Researcher: Which surface does the binder cover on this target, the Streptococcus replication initiator A N-terminal domain-containing protein? These are the starting sequences.

Target: MTYIFEDNCYYIPKILFQDAYYQDLSIDAIVVYTILKDKQKEVTSKGWIDSEGNIYLAYRLSEMQKMFGVGKKKMINILRMLEEHNLIEREREGVFYGYSLPYRMYINEI

Starting minibinder, 71 residues: NDKDGLRDVPGILILDKSIKEFDKDGNFTPESRRKARAVARRMAEHRKVKPHLSEKDEEELVDLLPAVLRQ

Predicted starting complex, target first:
Amino acid sequence: MTYIFEDNCYYIPKILFQDAYYQDLSIDAIVVYTILKDKQKEVTSKGWIDSEGNIYLAYRLSEMQKMFGVGKKKMINILRMLEEHNLIEREREGVFYGYSLPYRMYINEI
Amino acid sequence: NDKDGLRDVPGILILDKSIKEFDKDGNFTPESRRKARAVARRMAEHRKVKPHLSEKDEEELVDLLPAVLRQ
């Protein structure tokens, strides 16, 4: 087997598959979490750092749908599952007309 | 062992982004889809509860992996 870009990897903690606390996580939710955690590496150039120095992601829901190739309902369910298992925390940056604004998503360590 | 781009080491699964091959139209090649399916099945085998994917769940995960690996 020949690998073209062998040093470019995602790291998926096995605890997400094996620990009873995470048993209700779907595999697609686990993959989404892994990707979001990797995306933190890119945010310095985007200025997504709060006043306390914490890195956050400010993707719109539609941007995440395109990123993961999923419909709106599935994207909402995945994010809800991750939030319910304390893998992410979400906070809206503000309200203007009640939607379409990005919100801050903090990716927690396990 | 890692021909599908998934390496299994203590505590961590390592997914190699290089398993992604796209045709000229931006679609996963048939070979890359087969690799994605193998990866999905191997991930599921690590679960202690419900280690088998239903056909529907497998297809949904295989459809997700192209967009993810494109990153």

Modeller: It covers a strand and the helices beside it. The binder's second strand pairs with the target's strand around Tyr10 and Ile12, while its helices and the loop between them lie over the target's Phe17, Ile27, Val31 and Phe68. All structures here, and all verdicts on whether binding rises, falls or holds, come from computation rather than measurement. Each candidate is compared with its parent, the best design up to that point.

Researcher: What does Leu15Gln do in the binder's second strand?

Modeller: It is predicted to destabilize the complex severely. Leu15 lies against the target's Tyr10 and shares a backbone hydrogen bond with it, whereas the glutamine candidate has no reliable bound arrangement. Glutamine can make the same backbone bond, so the likely loss is the hydrophobic side chain against the aromatic ring.

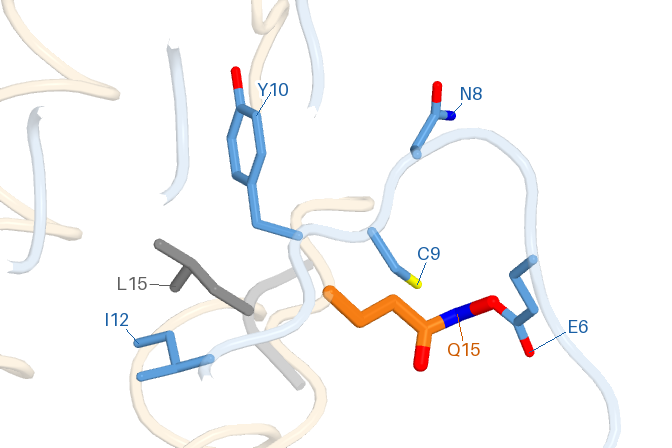
Leu15Gln near target Cys9, Tyr10 and Ile12, with the old side chain gray, the new one orange and target residues blue. These views use one predicted model apiece and draw its polar contacts as dashes; the text follows the consensus of the predictions, so the two can differ.

Researcher: And Arg47Met, in the loop after the first helix?

Modeller: Predicted binding is weaker. Both side chains touch the target's Phe17 and Ile27, but only arginine hydrogen-bonds to the backbone of target Leu25. Methionine offers a long nonpolar chain without a donor at its tip, which may explain the drop. Some contacts from the binder's helices also shift.

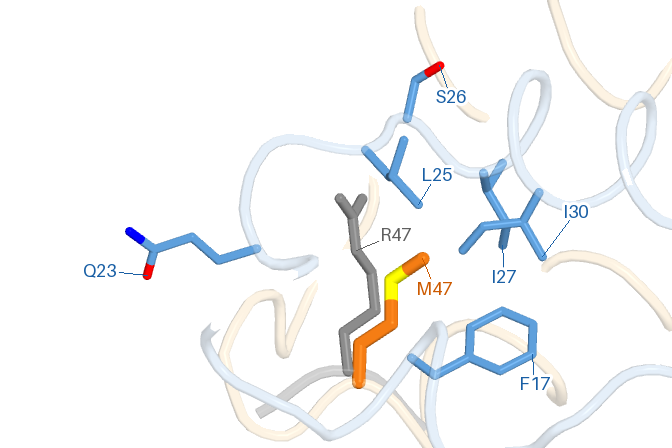
Arg47Met with target Phe17, Leu25 and Ile27.

Researcher: How does Leu13Phe fare in the second strand?

Modeller: Predicted binding stays about level. The ring keeps leucine's contacts with the target's Lys14 and Phe17, preserves the backbone bond to target Ile12 and adds side-chain contact with that residue. The binder's His46 loses touch with Phe17, however, so the extra bulk may simply redistribute the packing.

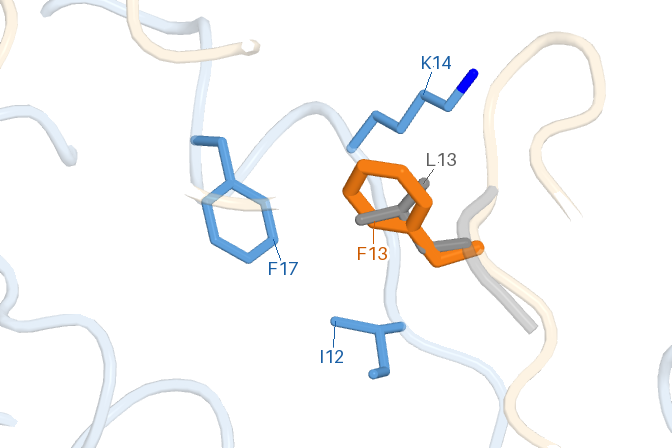
Leu13Phe among target Ile12, Lys14 and Phe17.

Researcher: What about its neighbour, with Ile12Gln?

Modeller: The predicted stability of the complex hardly changes. Ile12 rests on the target's Tyr11, while glutamine only grazes the stretch from Tyr11 to Lys14. That hydrophobic contact appears dispensable, and the starting design remains the parent.

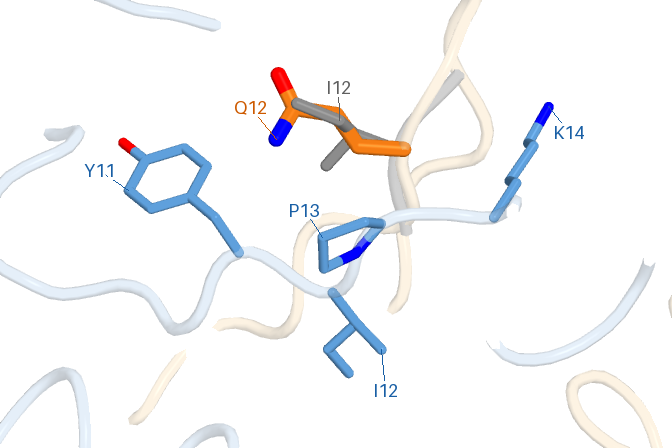
Ile12Gln beside target Tyr11 through Lys14.

Researcher: What happens with Leu53Phe, in the loop between the helices?

Modeller: This substitution is predicted to stabilize the complex. Leucine reaches only the target's Ile27, while phenylalanine also meets Phe17 and Ser26, plausibly covering more of this largely hydrophobic patch. The binder's Arg47 rearranges too, gaining hydrogen bonds to the backbone of target Leu16 and Phe17, though the salt bridge from binder Glu60 to target Lys74 disappears. Phe53 is carried forward in the new parent.

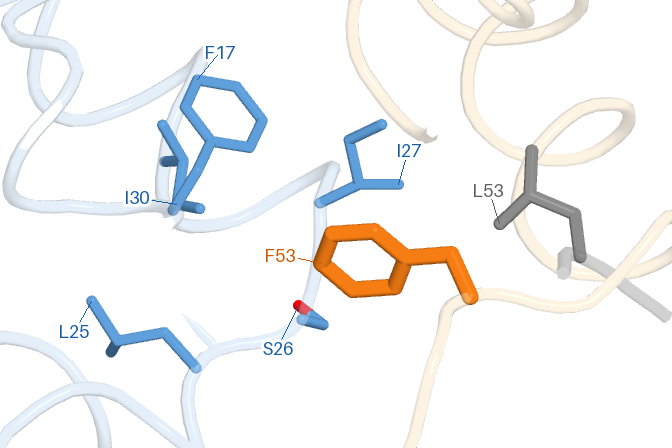
Leu53Phe with target Phe17, Ser26 and Ile27.

Researcher: And Val49Glu in that same loop?

Modeller: Here predicted binding weakens. In the parent, Val49 sits against the target's Ala20 and Gln23, but glutamate only brushes Gln23. The binder's Lys48 also loses its backbone bond to target Phe17, and Phe53 leaves that ring. A charge replacing a compact nonpolar group probably unsettles the loop.

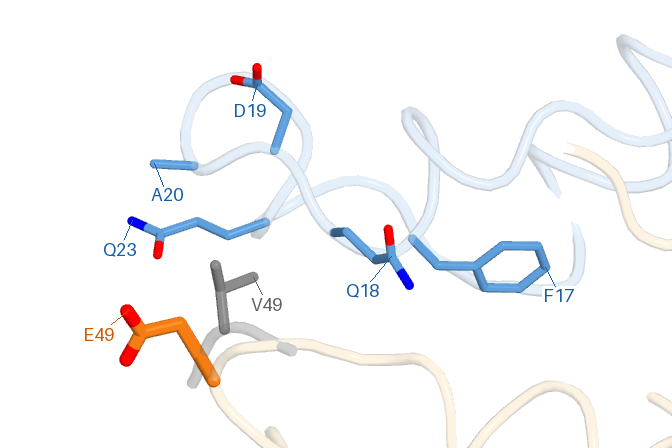
Val49Glu near target Ala20 and Gln23.

Researcher: What comes of Ala44Gly in the first helix?

Modeller: The complex is predicted to be destabilized. Both residues make only marginal contact with the target's Ile27, so direct packing explains little, although the binder's Arg47 loses its bond to the backbone of target Phe17. Glycine favors helices less than alanine does and may loosen the support for the following loop.

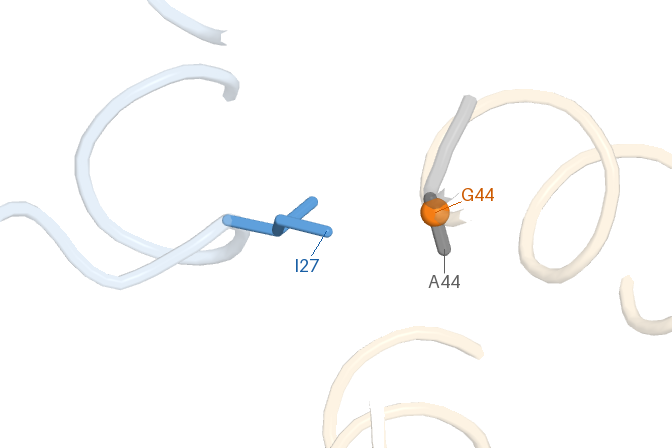
Ala44Gly near target Ile27.

Researcher: How about Leu61Met in the second helix?

Modeller: Predicted binding is weaker than the parent's. Leu61 touches the target's Ile27 and Val31 and has a hydrogen bond involving backbone with Asp28. Methionine exchanges these for contact with target Ser26, and the binder's Arg47 loses its bonds to the backbone of target Leu16 and Phe17. Branched leucine seems to seat this helix better than the longer, more flexible chain.

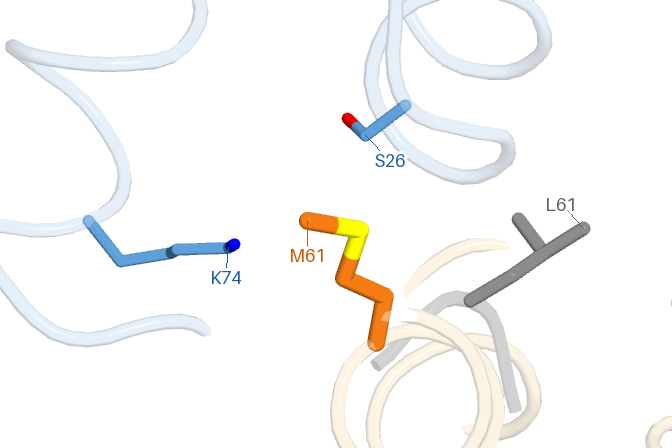
Leu61Met with target Ser26 and Lys74, the old binder laid onto the new pose.

Researcher: What does Phe53Ile do?

Modeller: It is predicted to destabilize the complex. Where the ring spans the target's Phe17, Ser26 and Ile27, isoleucine scarcely reaches Ile27. Since leucine also does less well here, hydrophobicity alone seems insufficient, and the reach of the aromatic ring probably matters. The parent keeps Phe53.

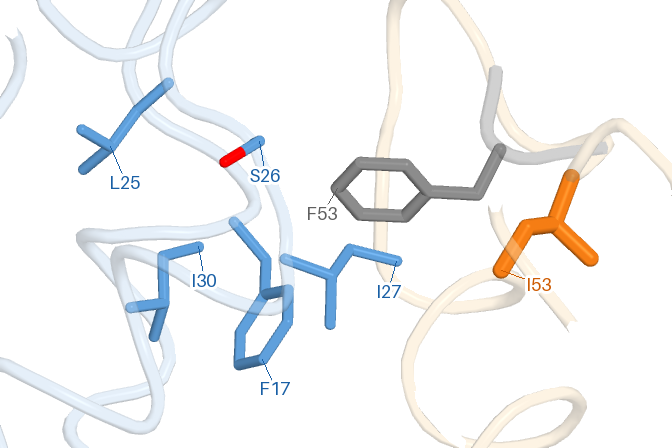
Phe53Ile with target Phe17, Ser26 and Ile27.

Researcher: And Leu69Phe, near the end of the second helix?

Modeller: Predicted binding is essentially unchanged. Neither side chain keeps a lasting hold on the target, so the larger ring has little to contribute. The salt bridge between binder Lys17 and target Asp38 drops out without an evident cost.

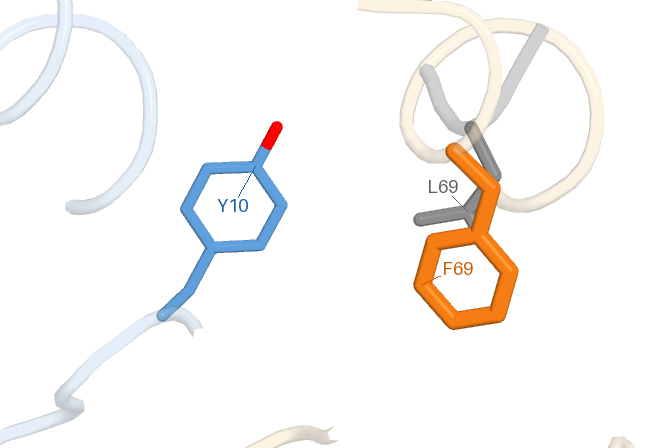
Leu69Phe near target Tyr10.

Researcher: What about Pro66Ala, within that helix?

Modeller: Predicted binding becomes stronger. Neither residue has a persistent target contact, so the effect is presumably indirect. Proline lacks the amide hydrogen needed for regular helical bonding, and alanine may steady the helix that presents the binder's Leu64 and Val68. Elsewhere, binder Met43 gains contact with target Ile27 and Val31. Binder Arg47 returns to Ile27 and gives up its bonds to target Leu16 and Phe17, so those particular bonds look optional. The parent now carries Phe53 and Ala66.

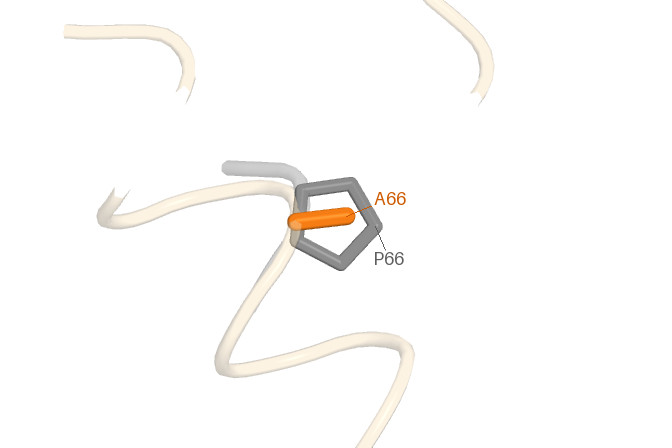
Pro66Ala, with no target residue close enough to be drawn.

Researcher: How does His46Gln in the first helix compare?

Modeller: It leaves predicted binding about where it was. Histidine lies against the target's Lys14 and Phe17. Glutamine keeps Phe17, lets go of Lys14 and hydrogen-bonds to target Gln18, which looks like an even trade.

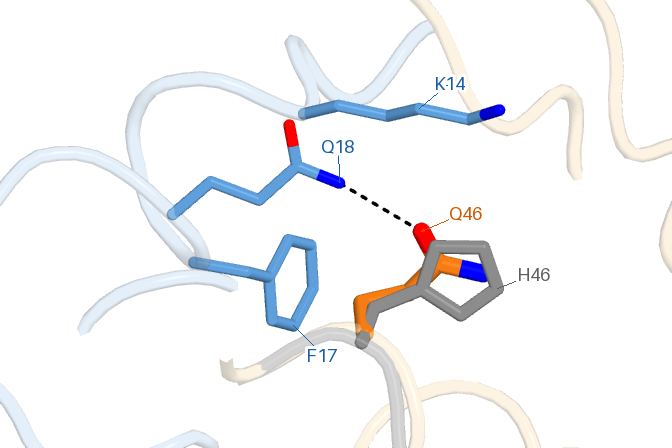
His46Gln with target Lys14, Phe17 and Gln18.

Researcher: And Ile14Glu in the second strand?

Modeller: The complex is predicted to be about as stable as before. Glutamate touches the target's Cys9 and Tyr11 just as isoleucine does. Neighbouring side chains on a strand point to opposite faces, and this face may let the charge reach water while the carbon stem maintains contact.

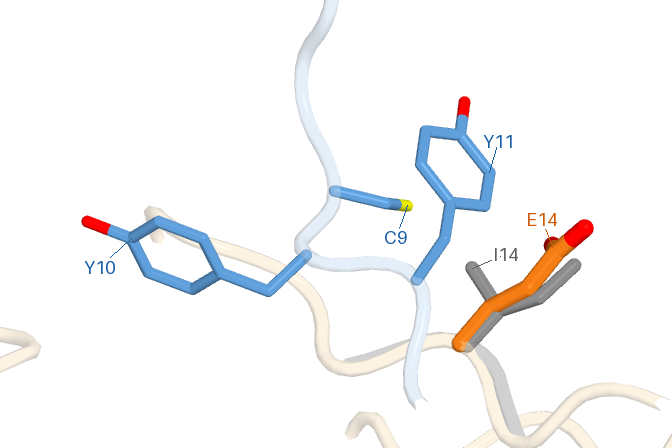
Ile14Glu beside target Cys9, Tyr10 and Tyr11.

Researcher: What is the effect of Lys48Thr in the loop?

Modeller: There is no appreciable change in predicted binding. Both residues touch the target's Gln18 and share a backbone hydrogen bond with Phe17. Threonine adds a bond to the backbone of Gln18, but such a bond may merely replace one to water. Lysine's charge does not seem necessary.

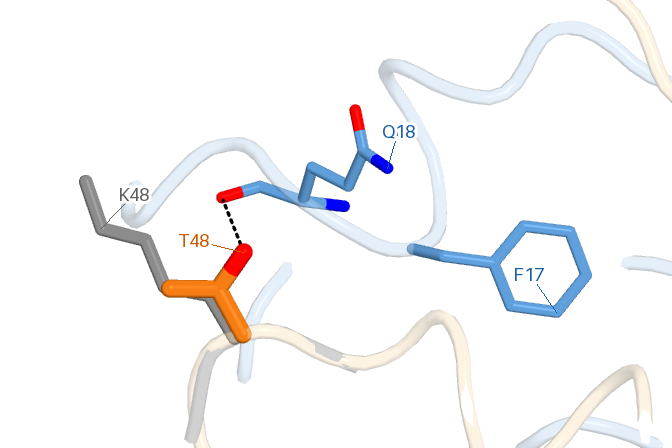
Lys48Thr with target Phe17 and Gln18.

Researcher: What about Arg7Gln in the first strand?

Modeller: Predicted binding holds steady. Arginine forms a salt bridge with the target's Glu6, and glutamine makes no consistent contact in its place. Ion pairs at an interface's edge often contribute little because water competes for both partners, which may apply here.

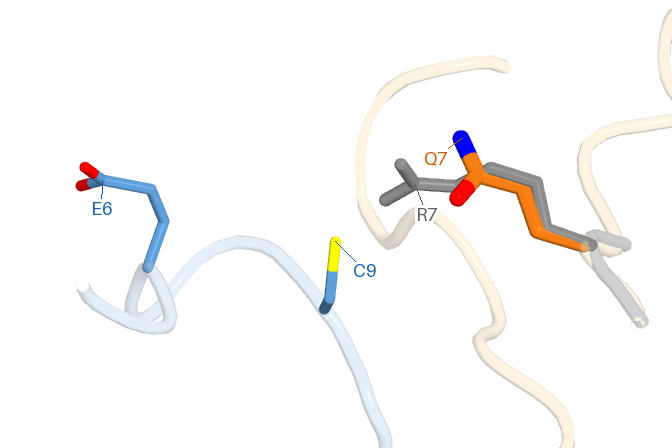
Arg7Gln near target Glu6 and Cys9.

Researcher: How does Leu64Met do in the second helix?

Modeller: It is predicted neither to stabilize nor to destabilize the complex noticeably. Methionine retains leucine's contacts with the target's Asp28, Val31 and Phe68 and extends to Val32. Meanwhile binder Met43 loses target Val31 and binder Leu61 loses Asp28, possibly offsetting the extra reach.

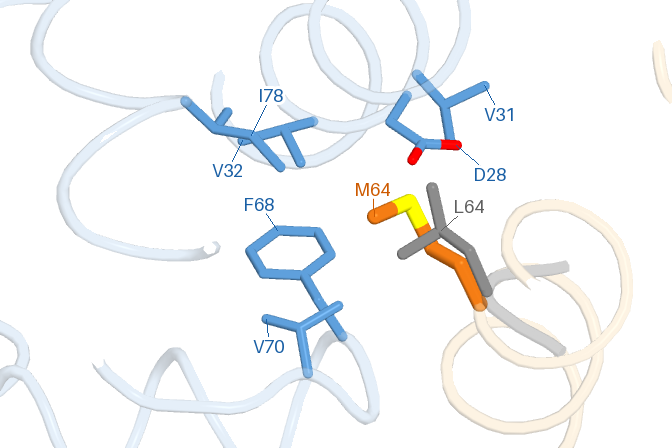
Leu64Met among target Asp28, Val31, Val32 and Phe68.

Researcher: And Ile12Leu in the second strand?

Modeller: Predicted binding is much the same. Leucine leans on the target's Tyr11 as isoleucine does. Together with the glutamine result, this suggests a position with little preference for side-chain shape or polarity.

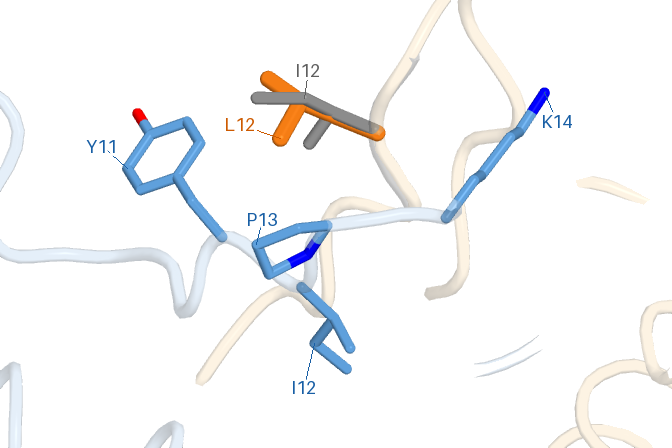
Ile12Leu beside target Tyr11 through Lys14.

Researcher: Which design is best overall?

Modeller: The one carrying Leu53Phe and Pro66Ala. Its predicted binding is far stronger than the starting design's, and its interface is modelled with confidence.

Final sequence: NDKDGLRDVPGILILDKSIKEFDKDGNFTPESRRKARAVARRMAEHRKVKPHFSEKDEEELVDLLAAVLRQ

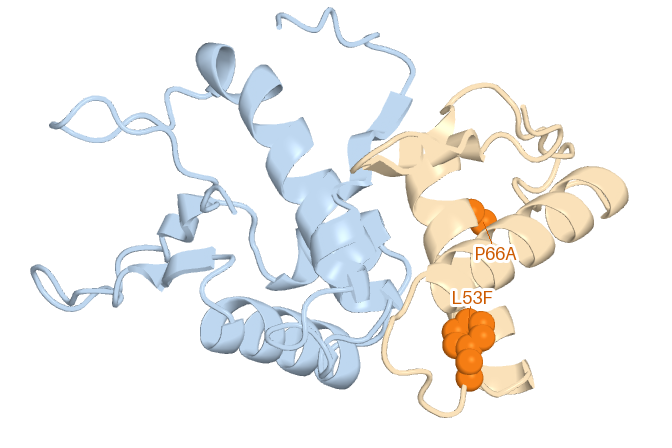
The final complex, with the target pale blue, the binder pale orange and the side chains that differ from the start as orange spheres.

Researcher: What does this target want from a binder, then?

Modeller: The predictions favor a strand paired with the target's Tyr10 and Ile12, with leucine at binder position 15 against Tyr10. They also favor hydrophobic cover for the target's Phe17, Ile27, Val31 and Phe68, supplied by the binder's Leu13, Met43, Phe53, Leu61, Leu64 and Val68. Phenylalanine is the best residue tried at 53, although it touches only Ile27 in the final model, so its wider contacts may not be the whole explanation. Position 47 prefers arginine, which can both pack and donate hydrogen bonds to the target's backbone, and alanine suits the helices at 44 and 66.

Binder positions 7, 12, 14, 46, 48 and 69 tolerate the substitutions tried, and 13 and 64 accept other large hydrophobic residues, all without a predicted gain. The predictions argue against glutamine at 15 above all, and also against glutamate at 49, methionine at 47 or 61, the smaller aliphatic side chains at 53, and helix-disrupting glycine at 44 or proline at 66.